User: The target is an HCP-like protein from Rhizophagus.

Target sequence: MDFDINEVKYWYQKSAEIDNKVALYKLGEIFELGNGVNQNEIKAFYFYKLAAEKGCANGKYKLAYYFLHGIIVDVDKKKAFNLYKEAVEEGHENAQKSLALLLEKGEDK

Starting binder: QNPNSVYVESVEFDIETKRARATFSDGRTFETSEEEFPEGMEDAADLFMEYEHDEELGQQLFLLLIALLLILEEIQRQKAAQ

In silico complex, binder last:
């Protein structure tokens, strides 16, 4: 593919068509995995938080994981539980599994 | 021109050098290259995080970040196809 000036205009215009919460989630993944950038959990957390705030179920699932395991934030199982619950209400299957495990262990307390 | 309003005037990508450049209405520039792409993407994210509360500039920086993301994904797709 040829990345000339017209390609830059194309990609910039295409970015304006992307759903913001999906884009924020993808940015979280890029920094979490270090895919084409240096891995950075702080930036990953920030973008997952923004995605979750915009209603992205995947973002809520990931943000809950950070709070559950204390990744760059103090462990907060109650916040993790609430975020998983929100993601489940939006149809997120992996969040349902995580929520069920928390309820089984009584870690919602 | 509105001196209290900052926006992204242009985004350029040079295929031969794989450099991206954004020019802001206040004269600032953002640049990255293939060799500096991890740092460049991180710097763009930092700028967005600093200005995301500004409806106009924050949105423009967000679009810049997404354009860089899409370019990265396209490059990776091309490598996988080889």
């Amino acid at each position: 593919m040829d990345f000339d000036i017209n390609e830059v205009k194309y990609w910039y215009q295409k970015s304006a068509e992307i759903d913001n919460k999906v884009a924020l989630y993808k940015l979280g993944e890029i920094f979490e995995l270090g895919n084409g950038v240096n891995q950075n959990e702080i930036k990953a957390f920030y973008f997952y938080k923004l995605a979750a705030e915009k209603g992205c179920a995947n973002g809520k699932y990931k943000l809950a994981y950070y709070f559950l395991h204390g990744i760059i934030v103090d462990v907060d199982k109650k916040k993790a539980f609430n975020l998983y619950k929100e993601a489940v209400e939006e149809g997120h299957e992996n969040a349902q599994k995580s929520l069920a495990l928390l309820l089984e262990k009584g870690e919602d307390k | 021109q509105n001196p209290n309003s900052v926006y992204v005037e242009s985004v350029e990508f040079d295929i031969e050098t794989k450099r991206a450049r954004a020019t802001f209405s206040d004269g600032r520039t953002f640049e990255t290259s293939e060799e500096e792409f991890p740092e460049g993407m991180e710097d763009a994210a930092d700028l967005f995080m600093e200005y995301e509360h500004d409806e106009e500039l924050g949105q423009q920086l967000f679009l810049l970040l997404i354009a860089l993301l899409l370019i990265l994904e396209e490059i990776q797709r091309q490598k996988a196809a080889q």

Every structure, gain, loss and neutral effect here is computed rather than measured.

In the first step, binder residues Ile71, Leu72 and Gln76 contact target Trp11, Gly36 and Asn35, respectively. What do Ile71Arg, Leu72Tyr and Gln76Asp do to affinity?

Model: They reduce predicted affinity. Arg71 and Tyr72 keep the same partners, but Asp76, perhaps too short, loses the hydrogen bond to target Asn35. The starting design stays.

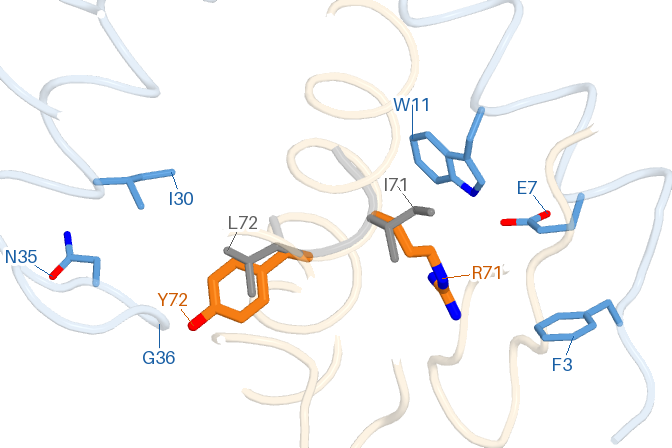
Leu72Tyr and Ile71Arg near target Trp11 and Gly36, with old side chains gray, new ones orange and target residues blue. Here and below, any dashes link polar atoms that lie close in one sampled model; the text counts only contacts that most of the models share.

User: Glu12 packs against target Ile5, Pro38 against Val37, and Leu64 grazes Tyr12. Glu12Met, Pro38Gln and Leu64Ser: keep, cut or indifferent?

Model: Keep; predicted binding improves greatly, making this the best design so far. The binder shifts, and Gln38 packs against target Gly36 and Val37 and hydrogen-bonds to Asn38, while Met12 and Ser64 make no lasting contact. Glutamine's amide plausibly suits this loop, though the credit is shared.

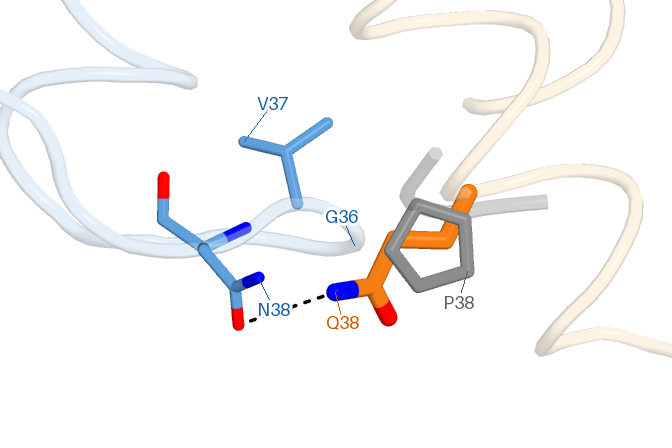
Pro38Gln beside target Gly36, Val37 and Asn38.

User: Val11 has no steady partner, while Gln38 and Glu42 hydrogen-bond to target Asn38. Do Val11Ile, Gln38Glu and Glu42Asp loosen the hold?

Model: Yes, the predicted hold is reduced. Ile11 reaches target Trp11 and Glu38 bonds to the Asn38 backbone. Asp42 gains a salt bridge to target Lys43 but loses Val37 and the Asn38 backbone, so shortening it may cost more than it gains.

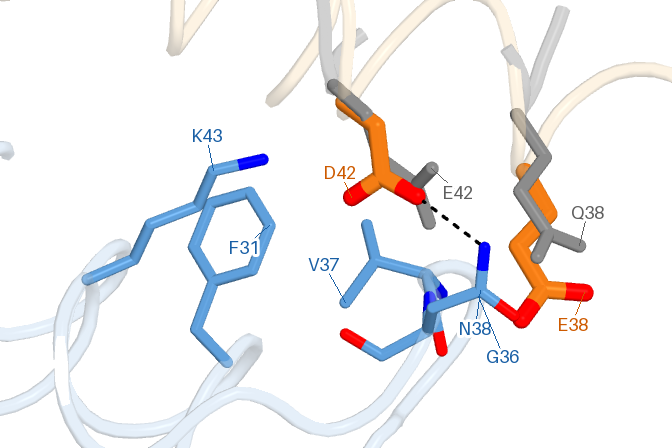
Glu42Asp and Gln38Glu near target Val37, Asn38 and Lys43.

User: Met12 lacks a partner, Phe62 rests on target Asn20 and Leu24, and Ile71 on Trp11. Are Met12Ile, Phe62Leu and Ile71Val favourable?

Model: They look neutral in the prediction and are not kept. Ile12 stays free, Val71 still meets target Trp11, and Leu62 only brushes Asn20 and Leu24, suggesting the ring is dispensable.

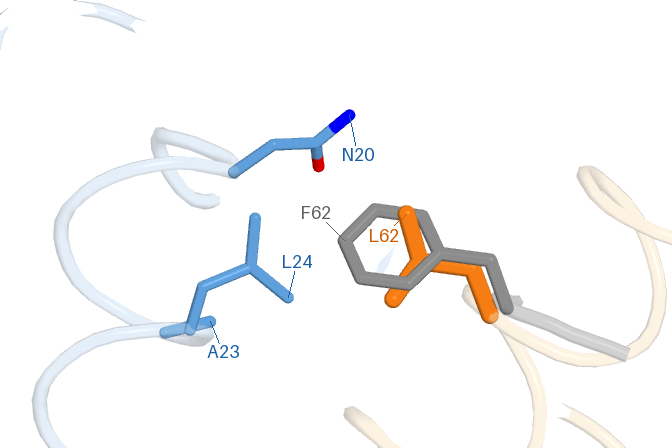
Phe62Leu beside target Asn20 and Leu24.

User: Met49 packs against target Lys43 and Tyr46, Leu65 against Leu27 and Phe47, and Val11 is free. Would Val11Ala, Met49Val and Leu65Tyr bind better or worse than the best design so far?

Model: Far worse, by prediction, with no reliable pose. Tyrosine may crowd the hydrophobic patch, and valine has less reach than methionine and suits helices poorly.

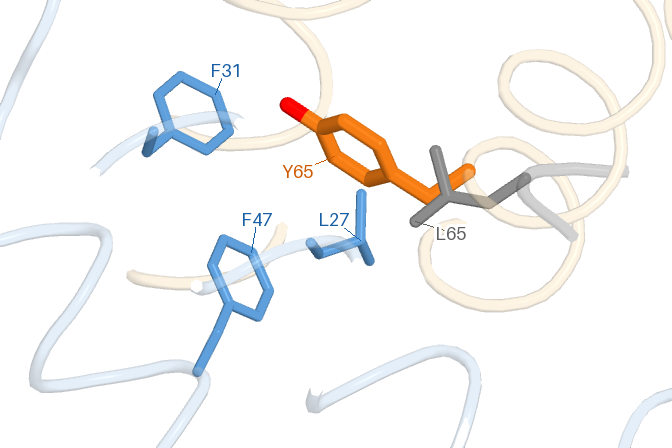
Leu65Tyr near target Leu27, Phe31 and Phe47.

User: Asp46 and Glu73 form salt bridges with target Lys43 and Lys26, and Leu63 grazes Ser15. Do Asp46Ser, Leu63Ala and Glu73Met push affinity up or down?

Model: Down, as modelled. Ser46 hydrogen-bonds to target Lys43, but Ala63 and Met73 have no steady partners. Losing both salt bridges is a likely cost.

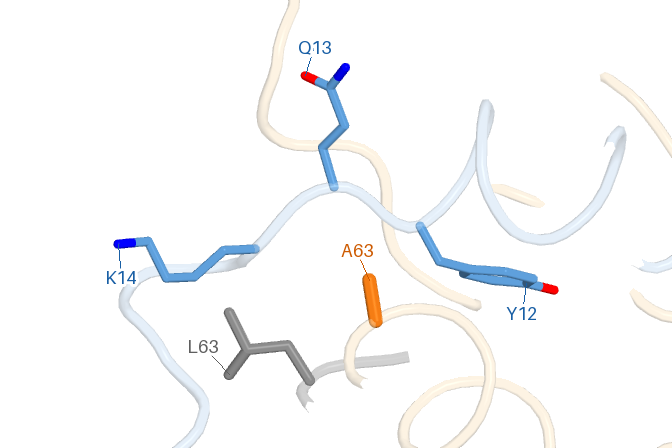
Leu63Ala near target Tyr12, Gln13 and Lys14, with the old binder overlaid on the new pose.

User: Gln38 lies on the target's Gly36–Asn38 loop, Ala45 against Phe31, Lys43 and Phe47, and Glu74 is free. What do Gln38Ile, Ala45Phe and Glu74Lys do to affinity?

Model: Predicted affinity falls sharply, and the binder's placement becomes uncertain. Alanine fits closely among those target side chains, probably leaving no room for a ring.

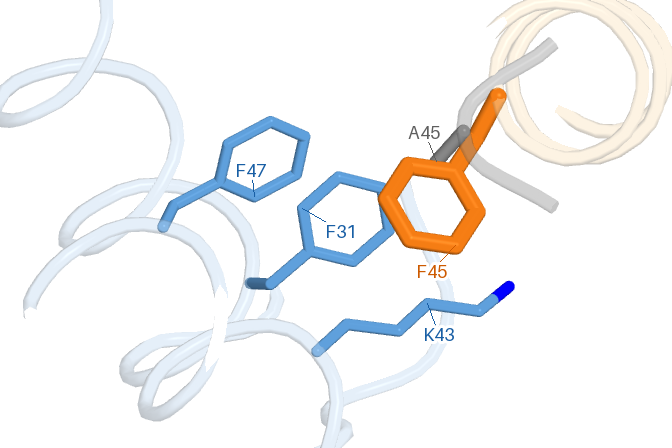
Ala45Phe against target Phe31, Lys43 and Phe47.

User: Phe48 contacts target Tyr46, Phe47 and Leu50, Glu52 hydrogen-bonds to Tyr46, and Ala67 skims Ser15. Keep or cut Phe48Val, Glu52Pro and Ala67Tyr?

Model: Cut; computed binding is much worse, without a dependable pose. Valine probably underfills the aromatic patch, and proline's side chain cannot hydrogen-bond.

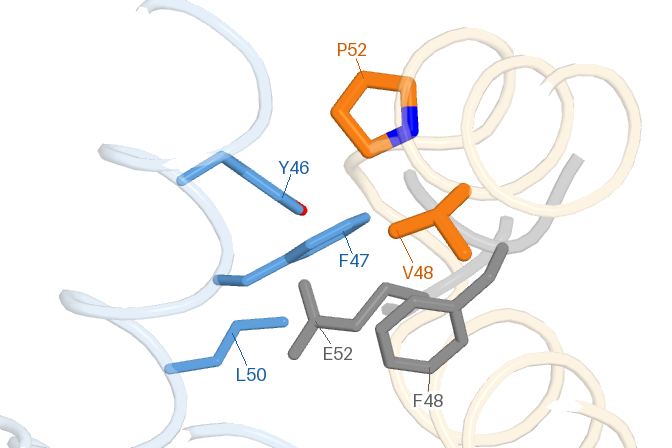
Phe48Val and Glu52Pro near target Tyr46, Phe47 and Leu50.

User: Glu42 holds target Val37 and Asn38, Leu72 touches Ile30, and Glu73 pairs with Lys26. Do Glu42Asp, Leu72Ile and Glu73Arg weaken the hold?

Model: Yes, greatly, and the prediction settles on no pose. Asp42 allowed one earlier, so suspicion falls on Arg73, which could repel target Lys26.

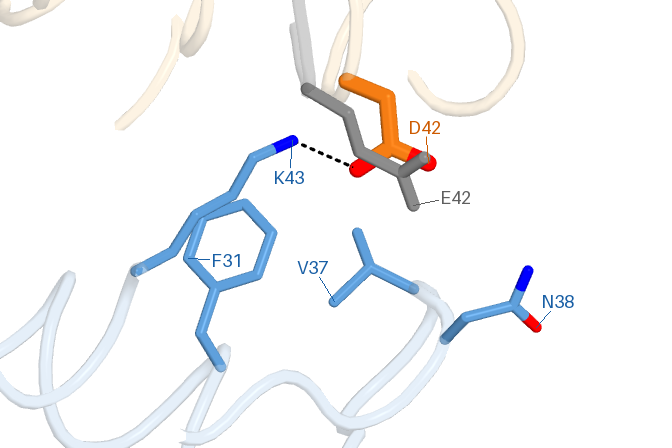
Glu42Asp near target Val37, Asn38 and Lys43.

User: Phe62 sits on target Asn20 and Leu24, Leu70 on Trp11, Lys14 and Ser15, and Gln76 grazes Asn35 and Gly36. Are Phe62Leu, Leu70Glu and Gln76Thr favourable or unfavourable?

Model: Neither; predicted binding is about level, and they are not kept. Leu62 retains both partners, while Glu70 and Thr76 lose theirs. As the binder shifts, Met41 gains target Leu27 and Leu72 gains Asn35, perhaps compensating.

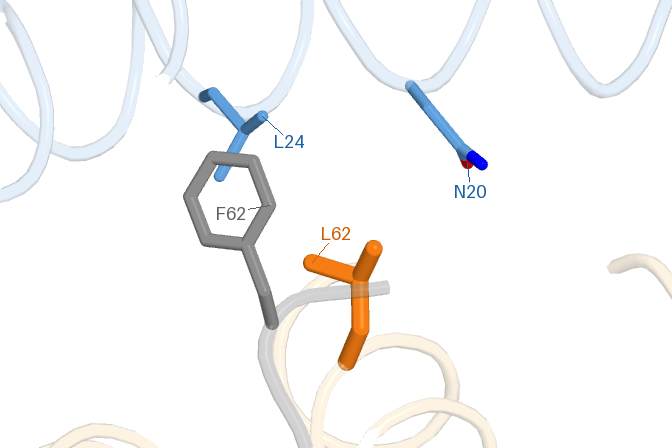
Phe62Leu near target Asn20 and Leu24, with the old binder overlaid on the new pose.

User: Gln38 bonds to target Asn38, Ala45 nestles against Phe31, Lys43 and Phe47, and Ala67 skims Ser15. Would Gln38Leu, Ala45Asp and Ala67Gln bind better or worse?

Model: Much worse in the prediction, with no trustworthy pose. Asp45 would bury a charge against aromatic rings, and Leu38 gives up a hydrogen-bonding side chain; either could contribute.

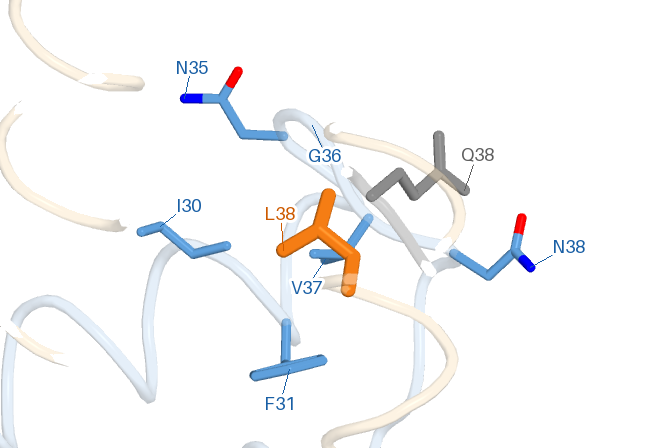
Gln38Leu near target Gly36, Val37 and Asn38, overlaid on the earlier pose.

User: Leu70 covers target Trp11, Lys14 and Ser15, Glu73 pairs with Lys26, and Glu74 is free. Do Leu70Glu, Glu73Asp and Glu74Thr move affinity up or down?

Model: Down, computationally. Glu70 keeps target Trp11 and Ser15, Thr74 meets Phe3, and Asp73 merely brushes Trp11. Since Glu70 was tolerated before, the lost Lys26 salt bridge is a likelier cause, as is Ile66 losing its packing.

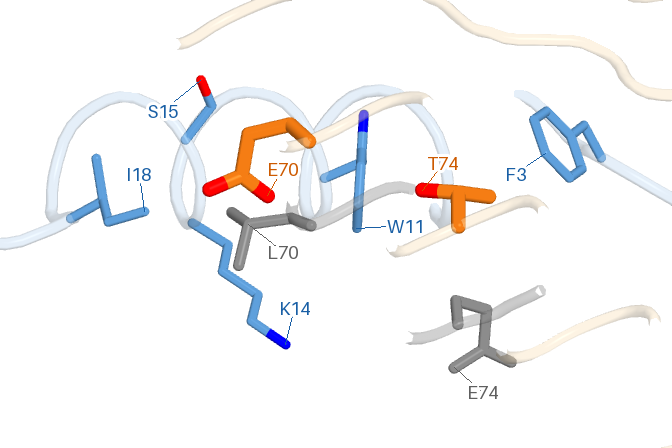
Leu70Glu and Glu74Thr near target Phe3, Trp11 and Ser15.

User: Phe13 is free, Glu42 bonds to target Asn38, and Met49 lies on Lys43 and Tyr46. What do Phe13Trp, Glu42Tyr and Met49Lys do to affinity?

Model: They greatly reduce predicted affinity, leaving the pose unresolved. Tyr42 may not reproduce glutamate's hydrogen bonds, and Lys49 would put like charges together at target Lys43.

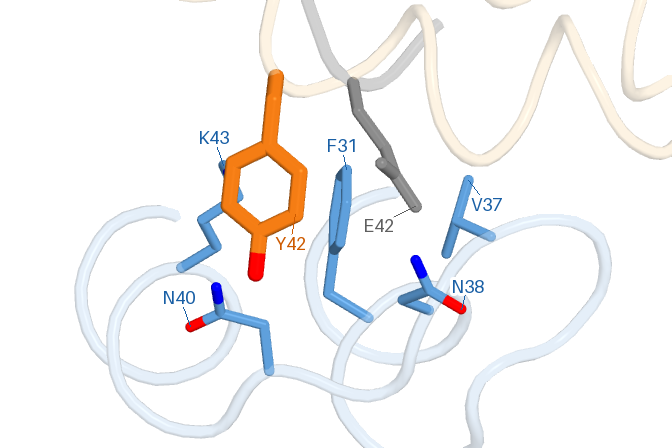
Glu42Tyr near target Val37, Asn38 and Lys43, overlaid on the earlier pose.

User: Glu42 contacts target Val37 and Asn38, Asp46 pairs with Lys43, and Leu70 covers Trp11, Lys14 and Ser15. What is the call on Glu42Lys, Asp46Gln and Leu70Phe?

Model: Cut; modelled binding worsens severely, and no convincing pose emerges. Two acids near target Lys43 give way to a base and an amide, probably spoiling the charge match.

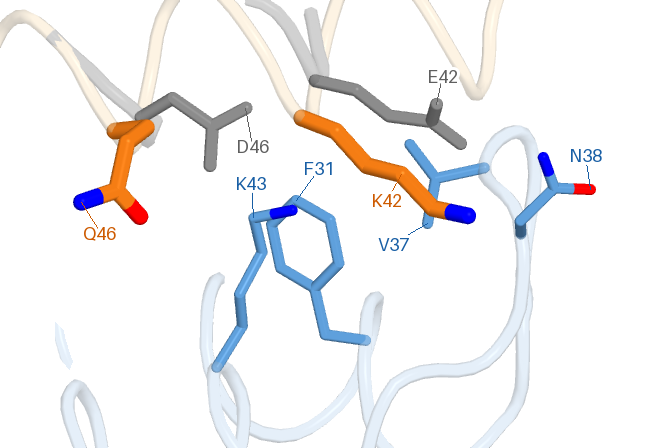
Glu42Lys and Asp46Gln near target Asn38 and Lys43, overlaid on the earlier pose.

User: Ser10 and Val11 lack partners, and Gln38 bonds to target Asn38. Do Ser10Asn, Val11Phe and Gln38Ile reduce the hold?

Model: Yes, the predicted hold weakens. Asn10 grazes target Phe3 and Val8, while Phe11 packs on Phe3 and bonds to it backbone to backbone. Ile38 keeps target Gly36 and Val37 but loses Asn38, and Phe48 slips off Tyr46. Those losses apparently outweigh the new strand contacts.

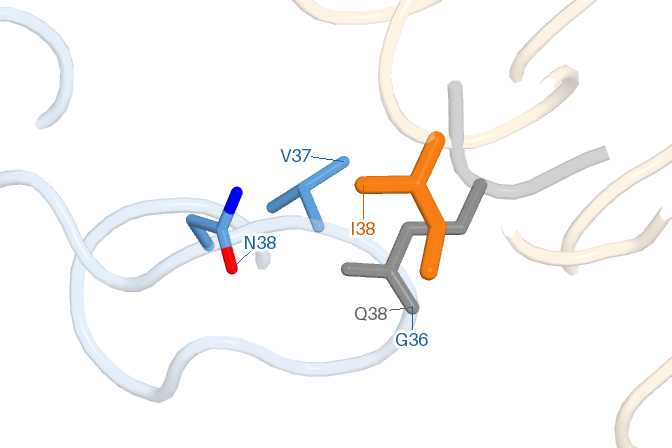
Gln38Ile beside target Gly36, Val37 and Asn38.

User: Glu52 bonds to target Tyr46, Phe62 rests on Asn20 and Leu24, and Glu74 is free. Are Glu52Asp, Phe62Val and Glu74Lys favourable?

Model: They are predicted to be strongly unfavourable, with no clear pose. Aspartate may fall short of target Tyr46, and valine may be too small where leucine sufficed. Lys74 also featured in an earlier large loss.

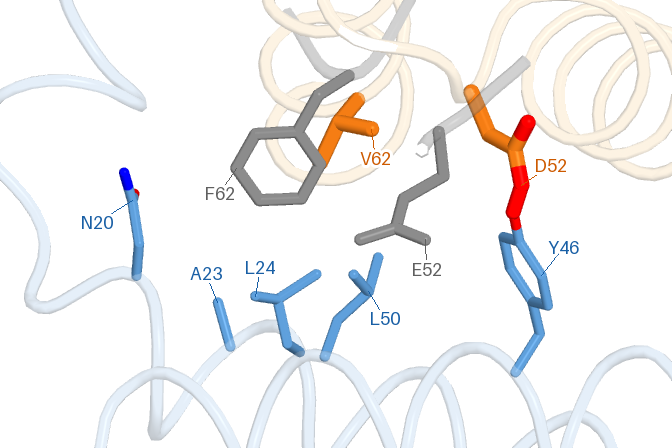
Phe62Val and Glu52Asp near target Asn20, Leu24 and Tyr46.

User: Asp14 is free, Asp46 pairs with target Lys43, and Leu69 packs among Ala23, Lys26, Leu27 and Ile30. Would Asp14Phe, Asp46Ile and Leu69Arg bind better or worse?

Model: Far worse, as computed, and the pose is undetermined. Ile46 cannot form the salt bridge, and Arg69 would bring positive charge into a largely hydrophobic site beside target Lys26.

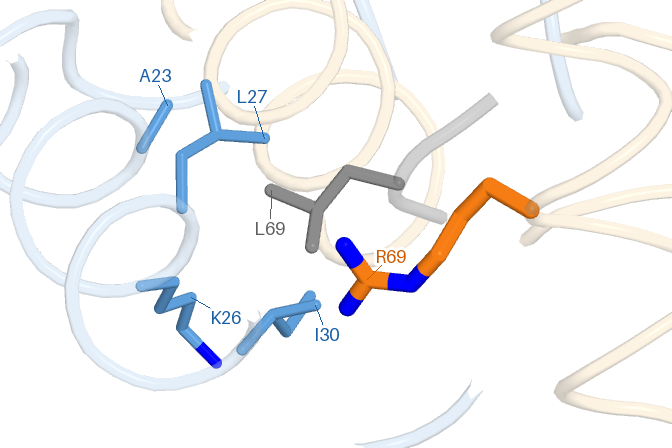
Leu69Arg among target Ala23, Lys26, Leu27 and Ile30, overlaid on the earlier pose.

User: Binder residues Met12, Gly40 and Asp43 have no steady target contacts. Do Met12Glu, Gly40Glu and Asp43Glu push affinity up or down?

Model: Up, in the prediction, giving a new best design so far. None gains a steady contact, so the cause is unclear, though glutamate favours helices more than glycine or aspartate does. Met41 now packs on target Leu27, Glu52 on Tyr46 and Leu72 on Asn35, while Glu42 keeps only its backbone bond to Asn38 and its Val37 packing.

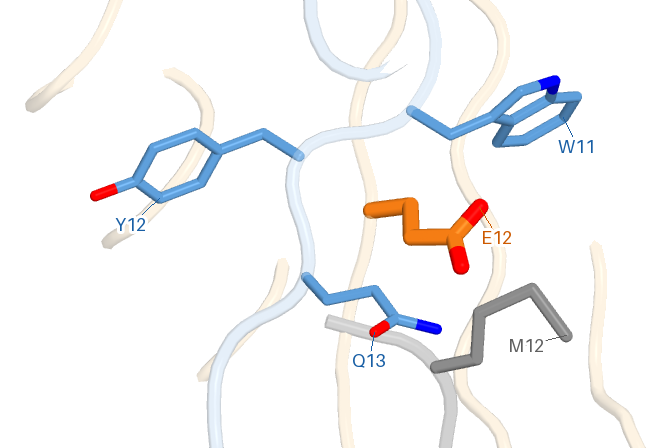
Met12Glu near target Trp11, Tyr12 and Gln13, with the old binder overlaid on the new pose.

User: Ser10 and Arg77 are free, and Glu73 pairs with target Lys26. What do Ser10Asp, Glu73Arg and Arg77Pro do to affinity?

Model: They lower predicted affinity steeply, with no credible pose. Arg73 reverses the charge facing target Lys26, and proline probably disrupts the binder's second helix.

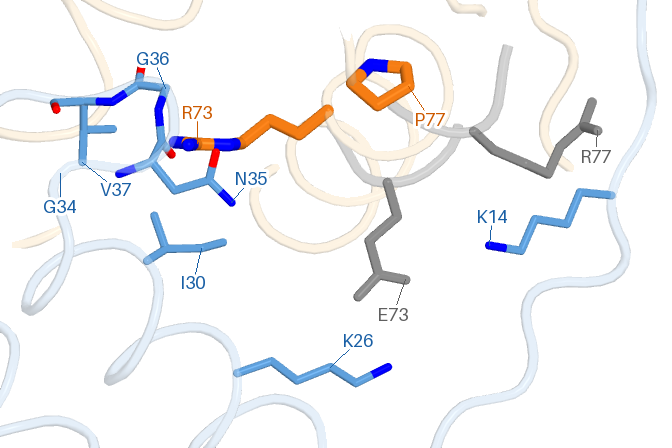
Glu73Arg and Arg77Pro near target Lys26, Ile30 and Asn35, overlaid on the earlier pose.

User: Which design is best overall, and what does this target want?

Model: The best carries Pro38Gln, Gly40Glu, Asp43Glu and Leu64Ser, with position 12 back to glutamate. It is predicted to bind far better than the start, with a confidently modelled interface.

Final binder: QNPNSVYVESVEFDIETKRARATFSDGRTFETSEEEFQEEMEEAADLFMEYEHDEELGQQLFLSLIALLLILEEIQRQKAAQ

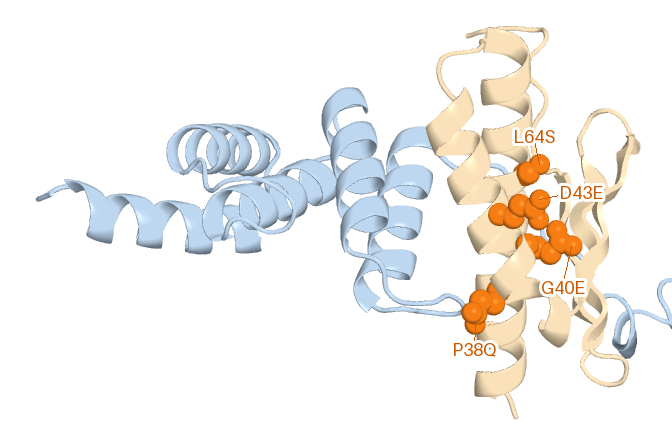
The final complex, with the target pale blue, the binder pale orange and side chains that differ from the start as orange spheres.

Substitutions came in groups, so individual roles are inferred. The predictions favour two helices presenting hydrophobic Met41, Phe48, Met49, Leu65, Leu69 and Leu72 to the target surface around Leu27, Ile30, Phe31, Tyr46 and Phe47, with a small alanine at binder position 45. Position 62 accepts phenylalanine or leucine.

Around that core, they favour binder Gln38 and Glu42 at the target's Gly36–Asn38 loop, Glu52 at target Tyr46, and the acids Asp46 and Glu73 opposite target Lys43 and Lys26. Extra contacts from the binder's first strand bring no evident benefit. They argue against bulk or charge at binder position 45, smaller side chains at 48 and 49, shortened glutamates at 42, 52 and 73, and positive charges facing the target's lysines.